# Side-chain replacements in a minibinder against an AcrR-family regulator

Target, an AcrR-family DNA-binding transcriptional regulator from Pseudomonadota: MARPKSDDKRNAILAAAARVIAEQGGSATTARIAKEARVAEGTLFTYFANKDDLLNQLYLDLKSGLRDVMLHGYPLDAPLRERAHHAWNAYVDWGISRPAERRAMARLTLSERITDASRKTGSDAFAPISAAIQEAAALGKLRDYPAPFVGAIMNSLAETTMDFVAHYPDDADRYRAAGFEAFWNAIAGG

Starting minibinder, 65 residues: GDPMRELGLEVAASPNPEREHDRTSARLARRVREARRAGDPERAERADHELRRFQALFYAFLSPF

Backbone model:
Amino acid sequence: MARPKSDDKRNAILAAAARVIAEQGGSATTARIAKEARVAEGTLFTYFANKDDLLNQLYLDLKSGLRDVMLHGYPLDAPLRERAHHAWNAYVDWGISRPAERRAMARLTLSERITDASRKTGSDAFAPISAAIQEAAALGKLRDYPAPFVGAIMNSLAETTMDFVAHYPDDADRYRAAGFEAFWNAIAGG
Amino acid sequence: GDPMRELGLEVAASPNPEREHDRTSARLARRVREARRAGDPERAERADHELRRFQALFYAFLSPF
Repeated sequence: MARPKSDDKRNAILAAAARVIAEQGGSATTARIAKEARVAEGTLFTYFANKDDLLNQLYLDLKSGLRDVMLHGYPLDAPLRERAHHAWNAYVDWGISRPAERRAMARLTLSERITDASRKTGSDAFAPISAAIQEAAALGKLRDYPAPFVGAIMNSLAETTMDFVAHYPDDADRYRAAGFEAFWNAIAGG
Repeated sequence: GDPMRELGLEVAASPNPEREHDRTSARLARRVREARRAGDPERAERADHELRRFQALFYAFLSPF
């Protein structure tokens, strides 16, 4: 069934916000977001109490969208490497196909306006994937390093893979495979 | 440099980063409350900014999930 009309306008504002944040980061204003969404700024505030509320709801909407993509068909009962490969491919494909969402998520992650509560809610949504990463790291040479360091290495490899696949589409399968192998060897190898 | 980024790196490198994040956040939040009780709104605003910056930077060091 179609969503209520109010949900459609709210979602249009969130989509516009993602585009504006992707381009402007901290310079983004509710006036610019309303213009991008083709609504009056007053209409935007009927859906969001203030700018902080809008940004926090956008952050969670982006996290929820990524979670849904990564967990779609996620093989919960498969061996660890297969689970990691599924999640990796889904993350890489999302970053390639949704560059505005990728950039907006990165900028919101660094924003002081995103509350600690929103950050914890966003992270909890990925519990099966976070658990698989921790399990993989326990197998490798980085097992005695803090989880934030391991996560930073993983994310750097994923973003490099996204960039090379997007830039060299004729070699996409090679870069996807090499990126996953680099990730797996760095985290679980050894 | 950025003292809140440096603090975030120290917390992220600790043996239990989530526990240290919670402890550090509570300490920074106490500084906000103390400034408000003292009736010093400029000190309170600076302390609140530091708390929020620490929290944002710490989460940037976690996995993207």

The site is largely helical. Target residues Leu66, Met70, Tyr91, Phe126, Ile129, Ile133 and Met154 form a hydrophobic pocket, Leu110 and Pro148 offer further nonpolar surface, and Glu112, Asp116, Arg119 and Lys120 make a charged stretch. All structures and outcomes here are computed, not measured. Each trial is compared with the parent, the best design so far.

## Trial 1: F65R

The binder's last residue, Phe65, sits in the hydrophobic pocket. Should we expect arginine here to boost binding?

Result: No, expect a steep decline. The variant has no reliable pose, probably because burying a charge among nonpolar side chains is costly.

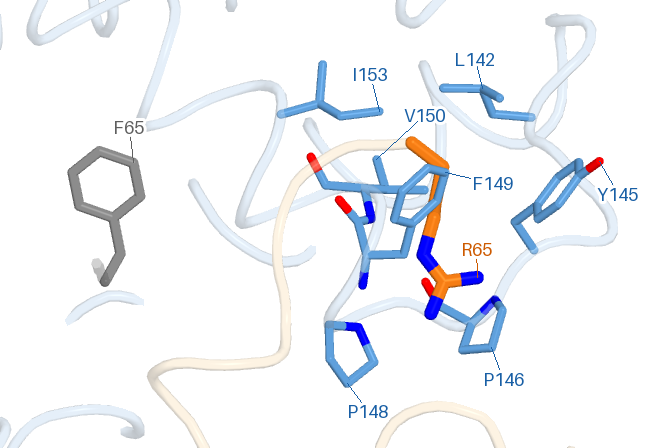
F65R is overlaid on the parent's pose near target Tyr145, Pro148 and Phe149, with the old side chain gray, the new one orange and target residues blue. Here and below, any dashes link polar atoms that lie close in one sampled model; the text counts only contacts that most of the models share.

## Trial 2: F61V

Phe61, in binder helix 3, grazes target Pro148, Phe149 and Ala152. Would a valine variant bind better or worse than the parent?

Result: Far worse, the prediction says, with no dependable placement. The light contacts do not explain this; the ring may support the binder's own fold.

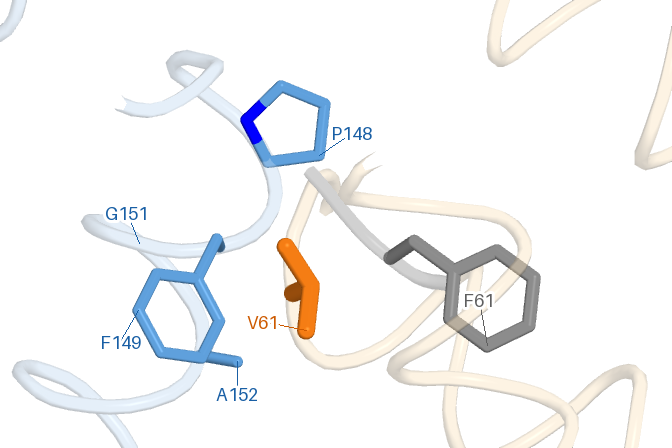
F61V beside target Pro148, Phe149 and Ala152.

## Trial 3: A60Q

Ala60, in binder helix 3, rests against target Leu110. Before glutamine goes on the order sheet, does it hurt predicted binding?

Result: Yes, predicted binding suffers badly, and no convincing complex emerges. The longer, polar side chain may not fit against the leucine.

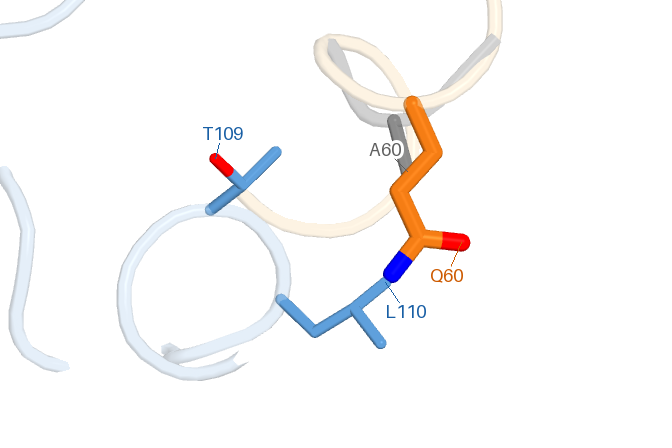
A60Q overlaid on the parent's pose, with target Thr109 and Leu110.

## Trial 4: A13Y

Ala13, in binder helix 1, just reaches target Pro146. Which word fits the tyrosine variant's predicted binding: stronger or weaker?

Result: Much weaker in the prediction, with the pose left uncertain. There may be too little room for a ring.

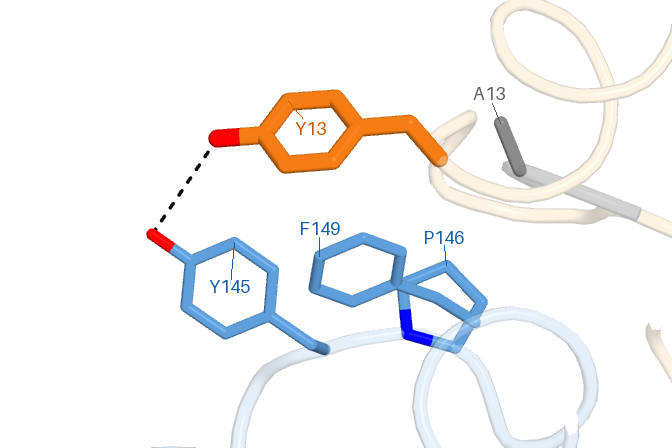
A13Y near target Tyr145, Pro146 and Phe149.

## Trial 5: H49R

His49, in binder helix 3, hydrogen-bonds to target Glu112. How does replacement with arginine affect predicted affinity?

Result: Predicted affinity decreases sharply, and no trustworthy pose remains. Arginine complements glutamate in charge, so the loss suggests that histidine's size and bonding geometry matter more.

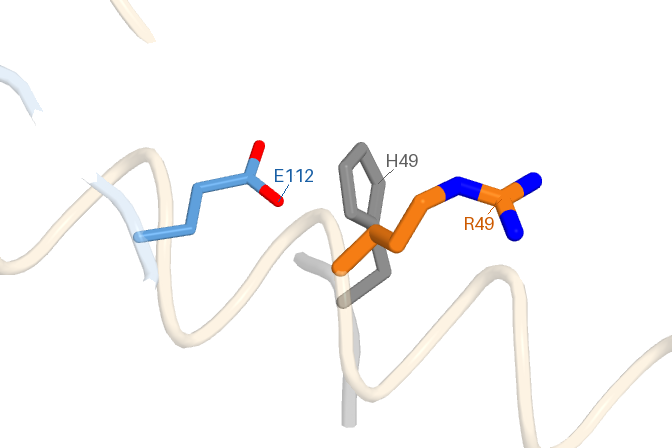
H49R with target Glu112.

## Trial 6: P17V

Pro17, in binder helix 2, lies against target Pro148. Should we expect valine to boost binding?

Result: No, expect a large decline. The variant cannot be placed with confidence. Proline's rigid backbone may help shape this part of the binder.

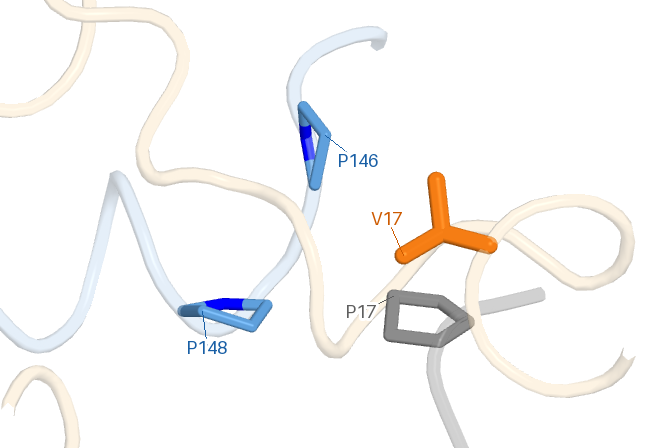
P17V overlaid on the parent's pose, with target Pro146 and Pro148.

## Trial 7: H21Y

His21, in binder helix 2, brushes target Asp116 and Lys120. Would a tyrosine variant bind better or worse than the parent?

Result: It is predicted to bind better, and H21Y is carried forward. Tyr21 packs against target Asp116 and hydrogen-bonds to it, plausibly thanks to its longer reach. The gain comes despite the loss of a salt bridge between binder Asp22 and target Lys120.

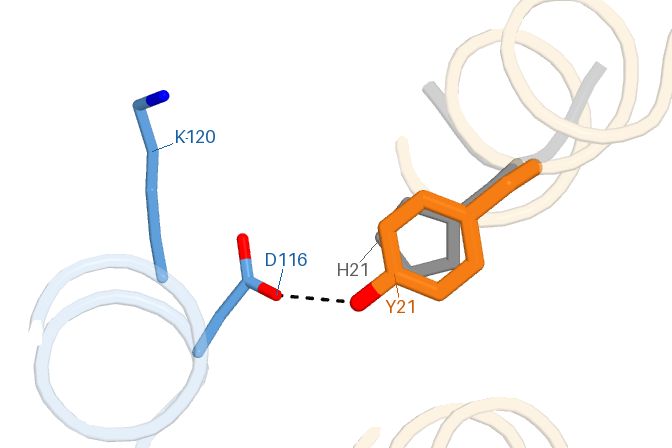
H21Y beside target Asp116 and Lys120.

## Trial 8: S63D

Ser63, in the binder's terminal loop, makes slight contact with target Gly151 and Met154. Before we order aspartate here, does it hurt predicted binding?

Result: No, it is predicted to help, and S63D is kept. Asp63 lies against target Ser123 and forms a hydrogen bond with it, which may steady the loop; a carboxylate is a good partner for a hydroxyl. Binder Arg52 also gains a hydrogen bond to the backbone of target Glu112.

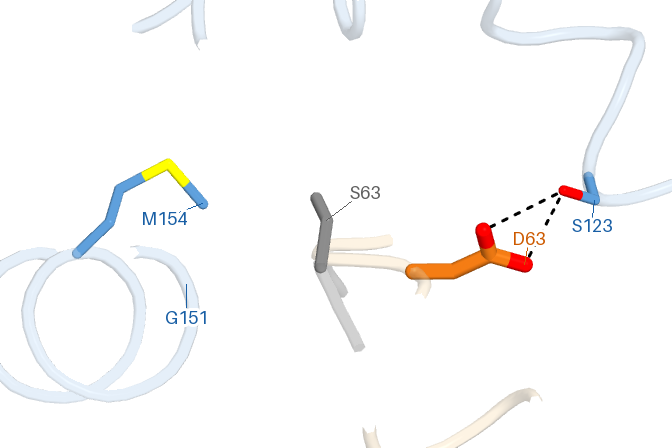
S63D with target Ser123, Gly151 and Met154.

## Trial 9: L57W

Leu57, in binder helix 3, only skims target Leu110. Is predicted binding stronger or weaker with tryptophan?

Result: Stronger, as modelled, so L57W joins the parent. Trp57 settles against target Leu110, its broad ring probably covering nonpolar surface that leucine hardly reaches. Binder Arg53 also regains the contact with target Glu112 seen in the starting design.

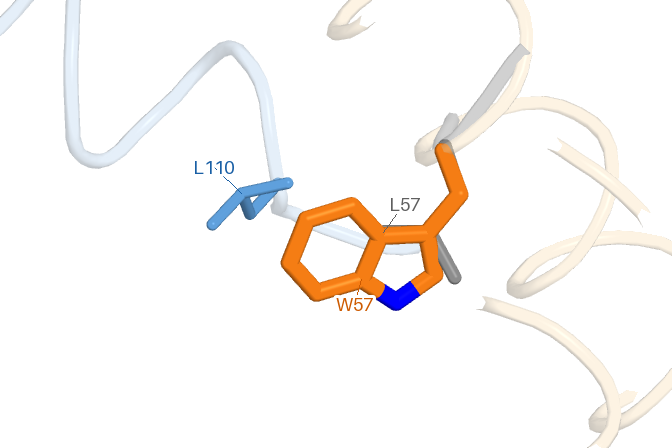
L57W beside target Leu110.

## Trial 10: Y59H

Tyr59, in binder helix 3, lies across target Arg119, Lys120 and Ser123. What does histidine do to predicted affinity?

Result: Predicted affinity decreases greatly. His59 retains only target Arg119, suggesting that the smaller ring cannot span this stretch of helix.

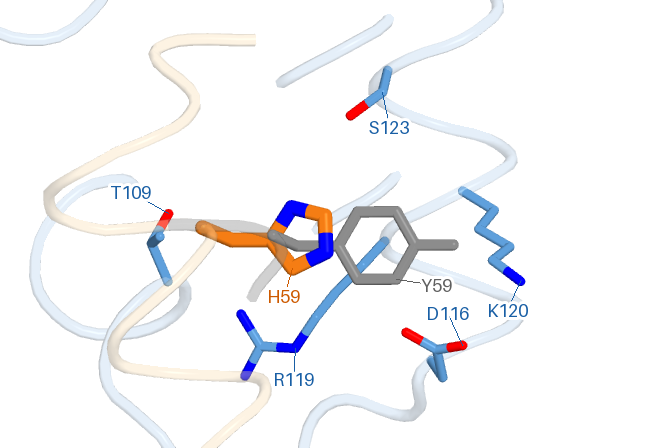
Y59H with target Arg119, Lys120 and Ser123.

## Trial 11: E6D

Glu6, in binder helix 1, has no consistent contact with the target. Should we expect aspartate to boost binding?

Result: No, expect little change, and the parent stays. Asp6 finds no steady partner either, and shortening a side chain outside the interface while keeping its charge presumably disturbs little.

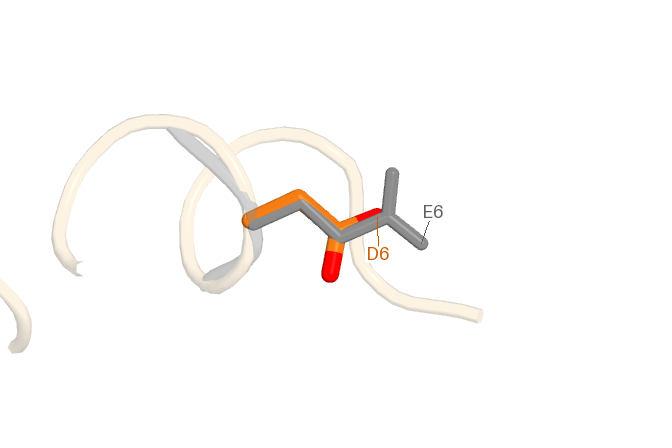
E6D, with no target residue close enough to draw.

## Trial 12: L62F

In the parent, Leu62 of binder helix 3 lightly touches target Ser123. Would a phenylalanine variant bind better or worse?

Result: Neither; predicted binding is about the same, and leucine stays. Phe62 also merely grazes target Ser123. Binder Ala13 gains packing against target Pro148 while binder Pro64 loses it against target Met154, shifts that may cancel.

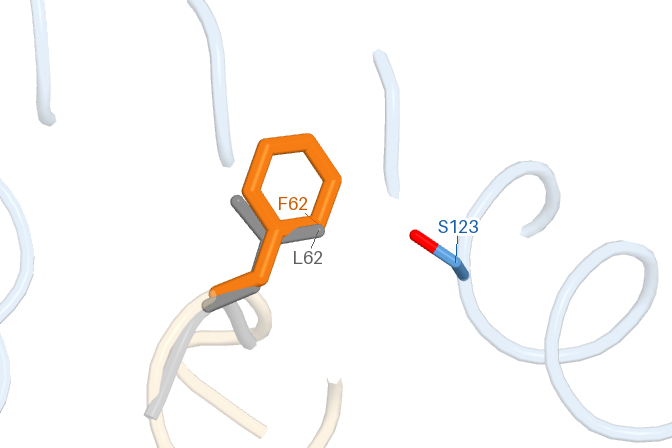
L62F near target Ser123.

## Trial 13: G8A

Gly8, in binder helix 1, makes no lasting target contact. Before alanine goes on the order sheet, does it hurt predicted binding?

Result: No, it is predicted to be essentially neutral, and it is not adopted. Ala8 likewise stays off the target, which may explain why. Binder Phe65 loses contact with target Met154 at no evident cost.

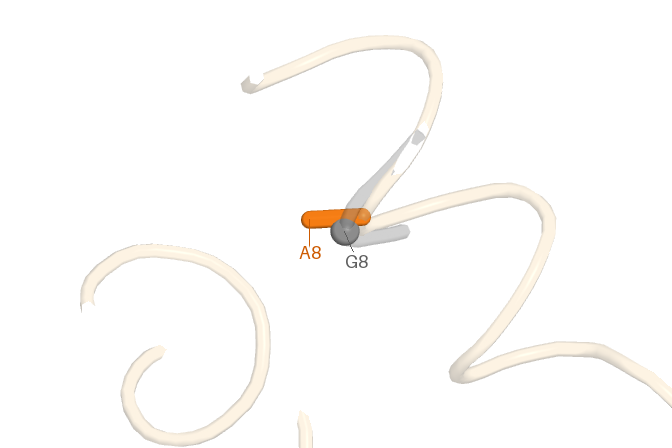
G8A, with no target residue within drawing range.

## Trial 14: F65E

The binder's terminal Phe65 occupies the hydrophobic pocket and now makes a backbone hydrogen bond with target Lys63. Which word fits predicted binding with glutamate: stronger or weaker?

Result: Far weaker, as computed, with no reliable pose. Both charges fare poorly here, suggesting that the pocket needs nonpolar bulk.

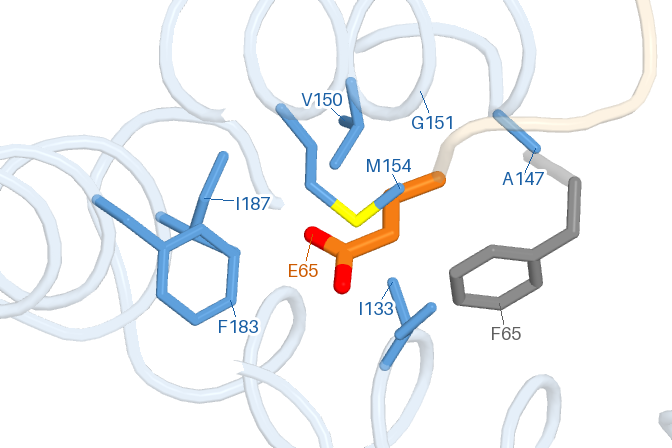
F65E overlaid on the parent's pose, near target Ile133, Val150 and Met154.

## Trial 15: A56Y

Ala56, in binder helix 3, nestles against target Leu110. What is the effect of tyrosine on predicted affinity?

Result: Predicted affinity decreases steeply. Tyr56 contacts target Thr109 and Leu110, but binder Trp57 loses its packing against that leucine, and binder His49 and Arg52 lose theirs against target Glu112. The ring probably wedges the helix away.

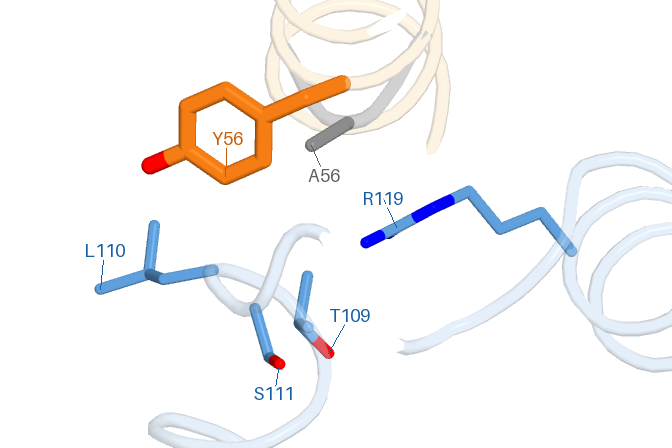
A56Y with target Thr109, Leu110, Ser111 and Arg119.

## The design with H21Y, S63D and L57W

The best design overall carries these three replacements and is predicted to bind far better than the start, with a confidently modelled interface.

Final sequence: GDPMRELGLEVAASPNPEREYDRTSARLARRVREARRAGDPERAERADHELRRFQAWFYAFLDPF

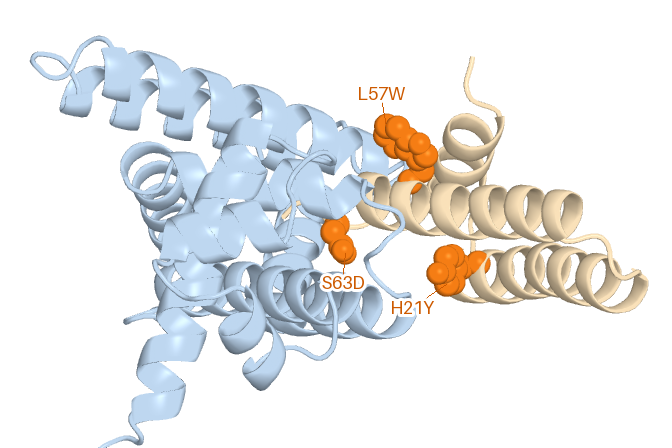
The final complex, with the target pale blue, the binder pale orange and the H21Y, S63D and L57W side chains as orange spheres.

## What this target wants

The predictions favor a large nonpolar side chain, binder Phe65, in the hydrophobic pocket. Beside it, binder Pro64 contacts target Ile133 and Met154, and Asp63 supplies a hydrogen-bond acceptor for target Ser123.

Around target Leu110, they favor small side chains at binder positions 56 and 60 and a broad ring at 57. Along the charged stretch, they favor binder Tyr21 bonding to target Asp116, binder Tyr59 spanning target Arg119 to Ser123, and binder His49, Arg52 and Arg53 gathered around target Glu112. Near target Pro146 and Pro148, they favor keeping binder Ala13 small and Phe61 aromatic.

In the binder, the predictions argue against a charged side chain at 65, added bulk at 13, 56 or 60, smaller side chains at 59 or 61, arginine at 49 and valine in place of Pro17.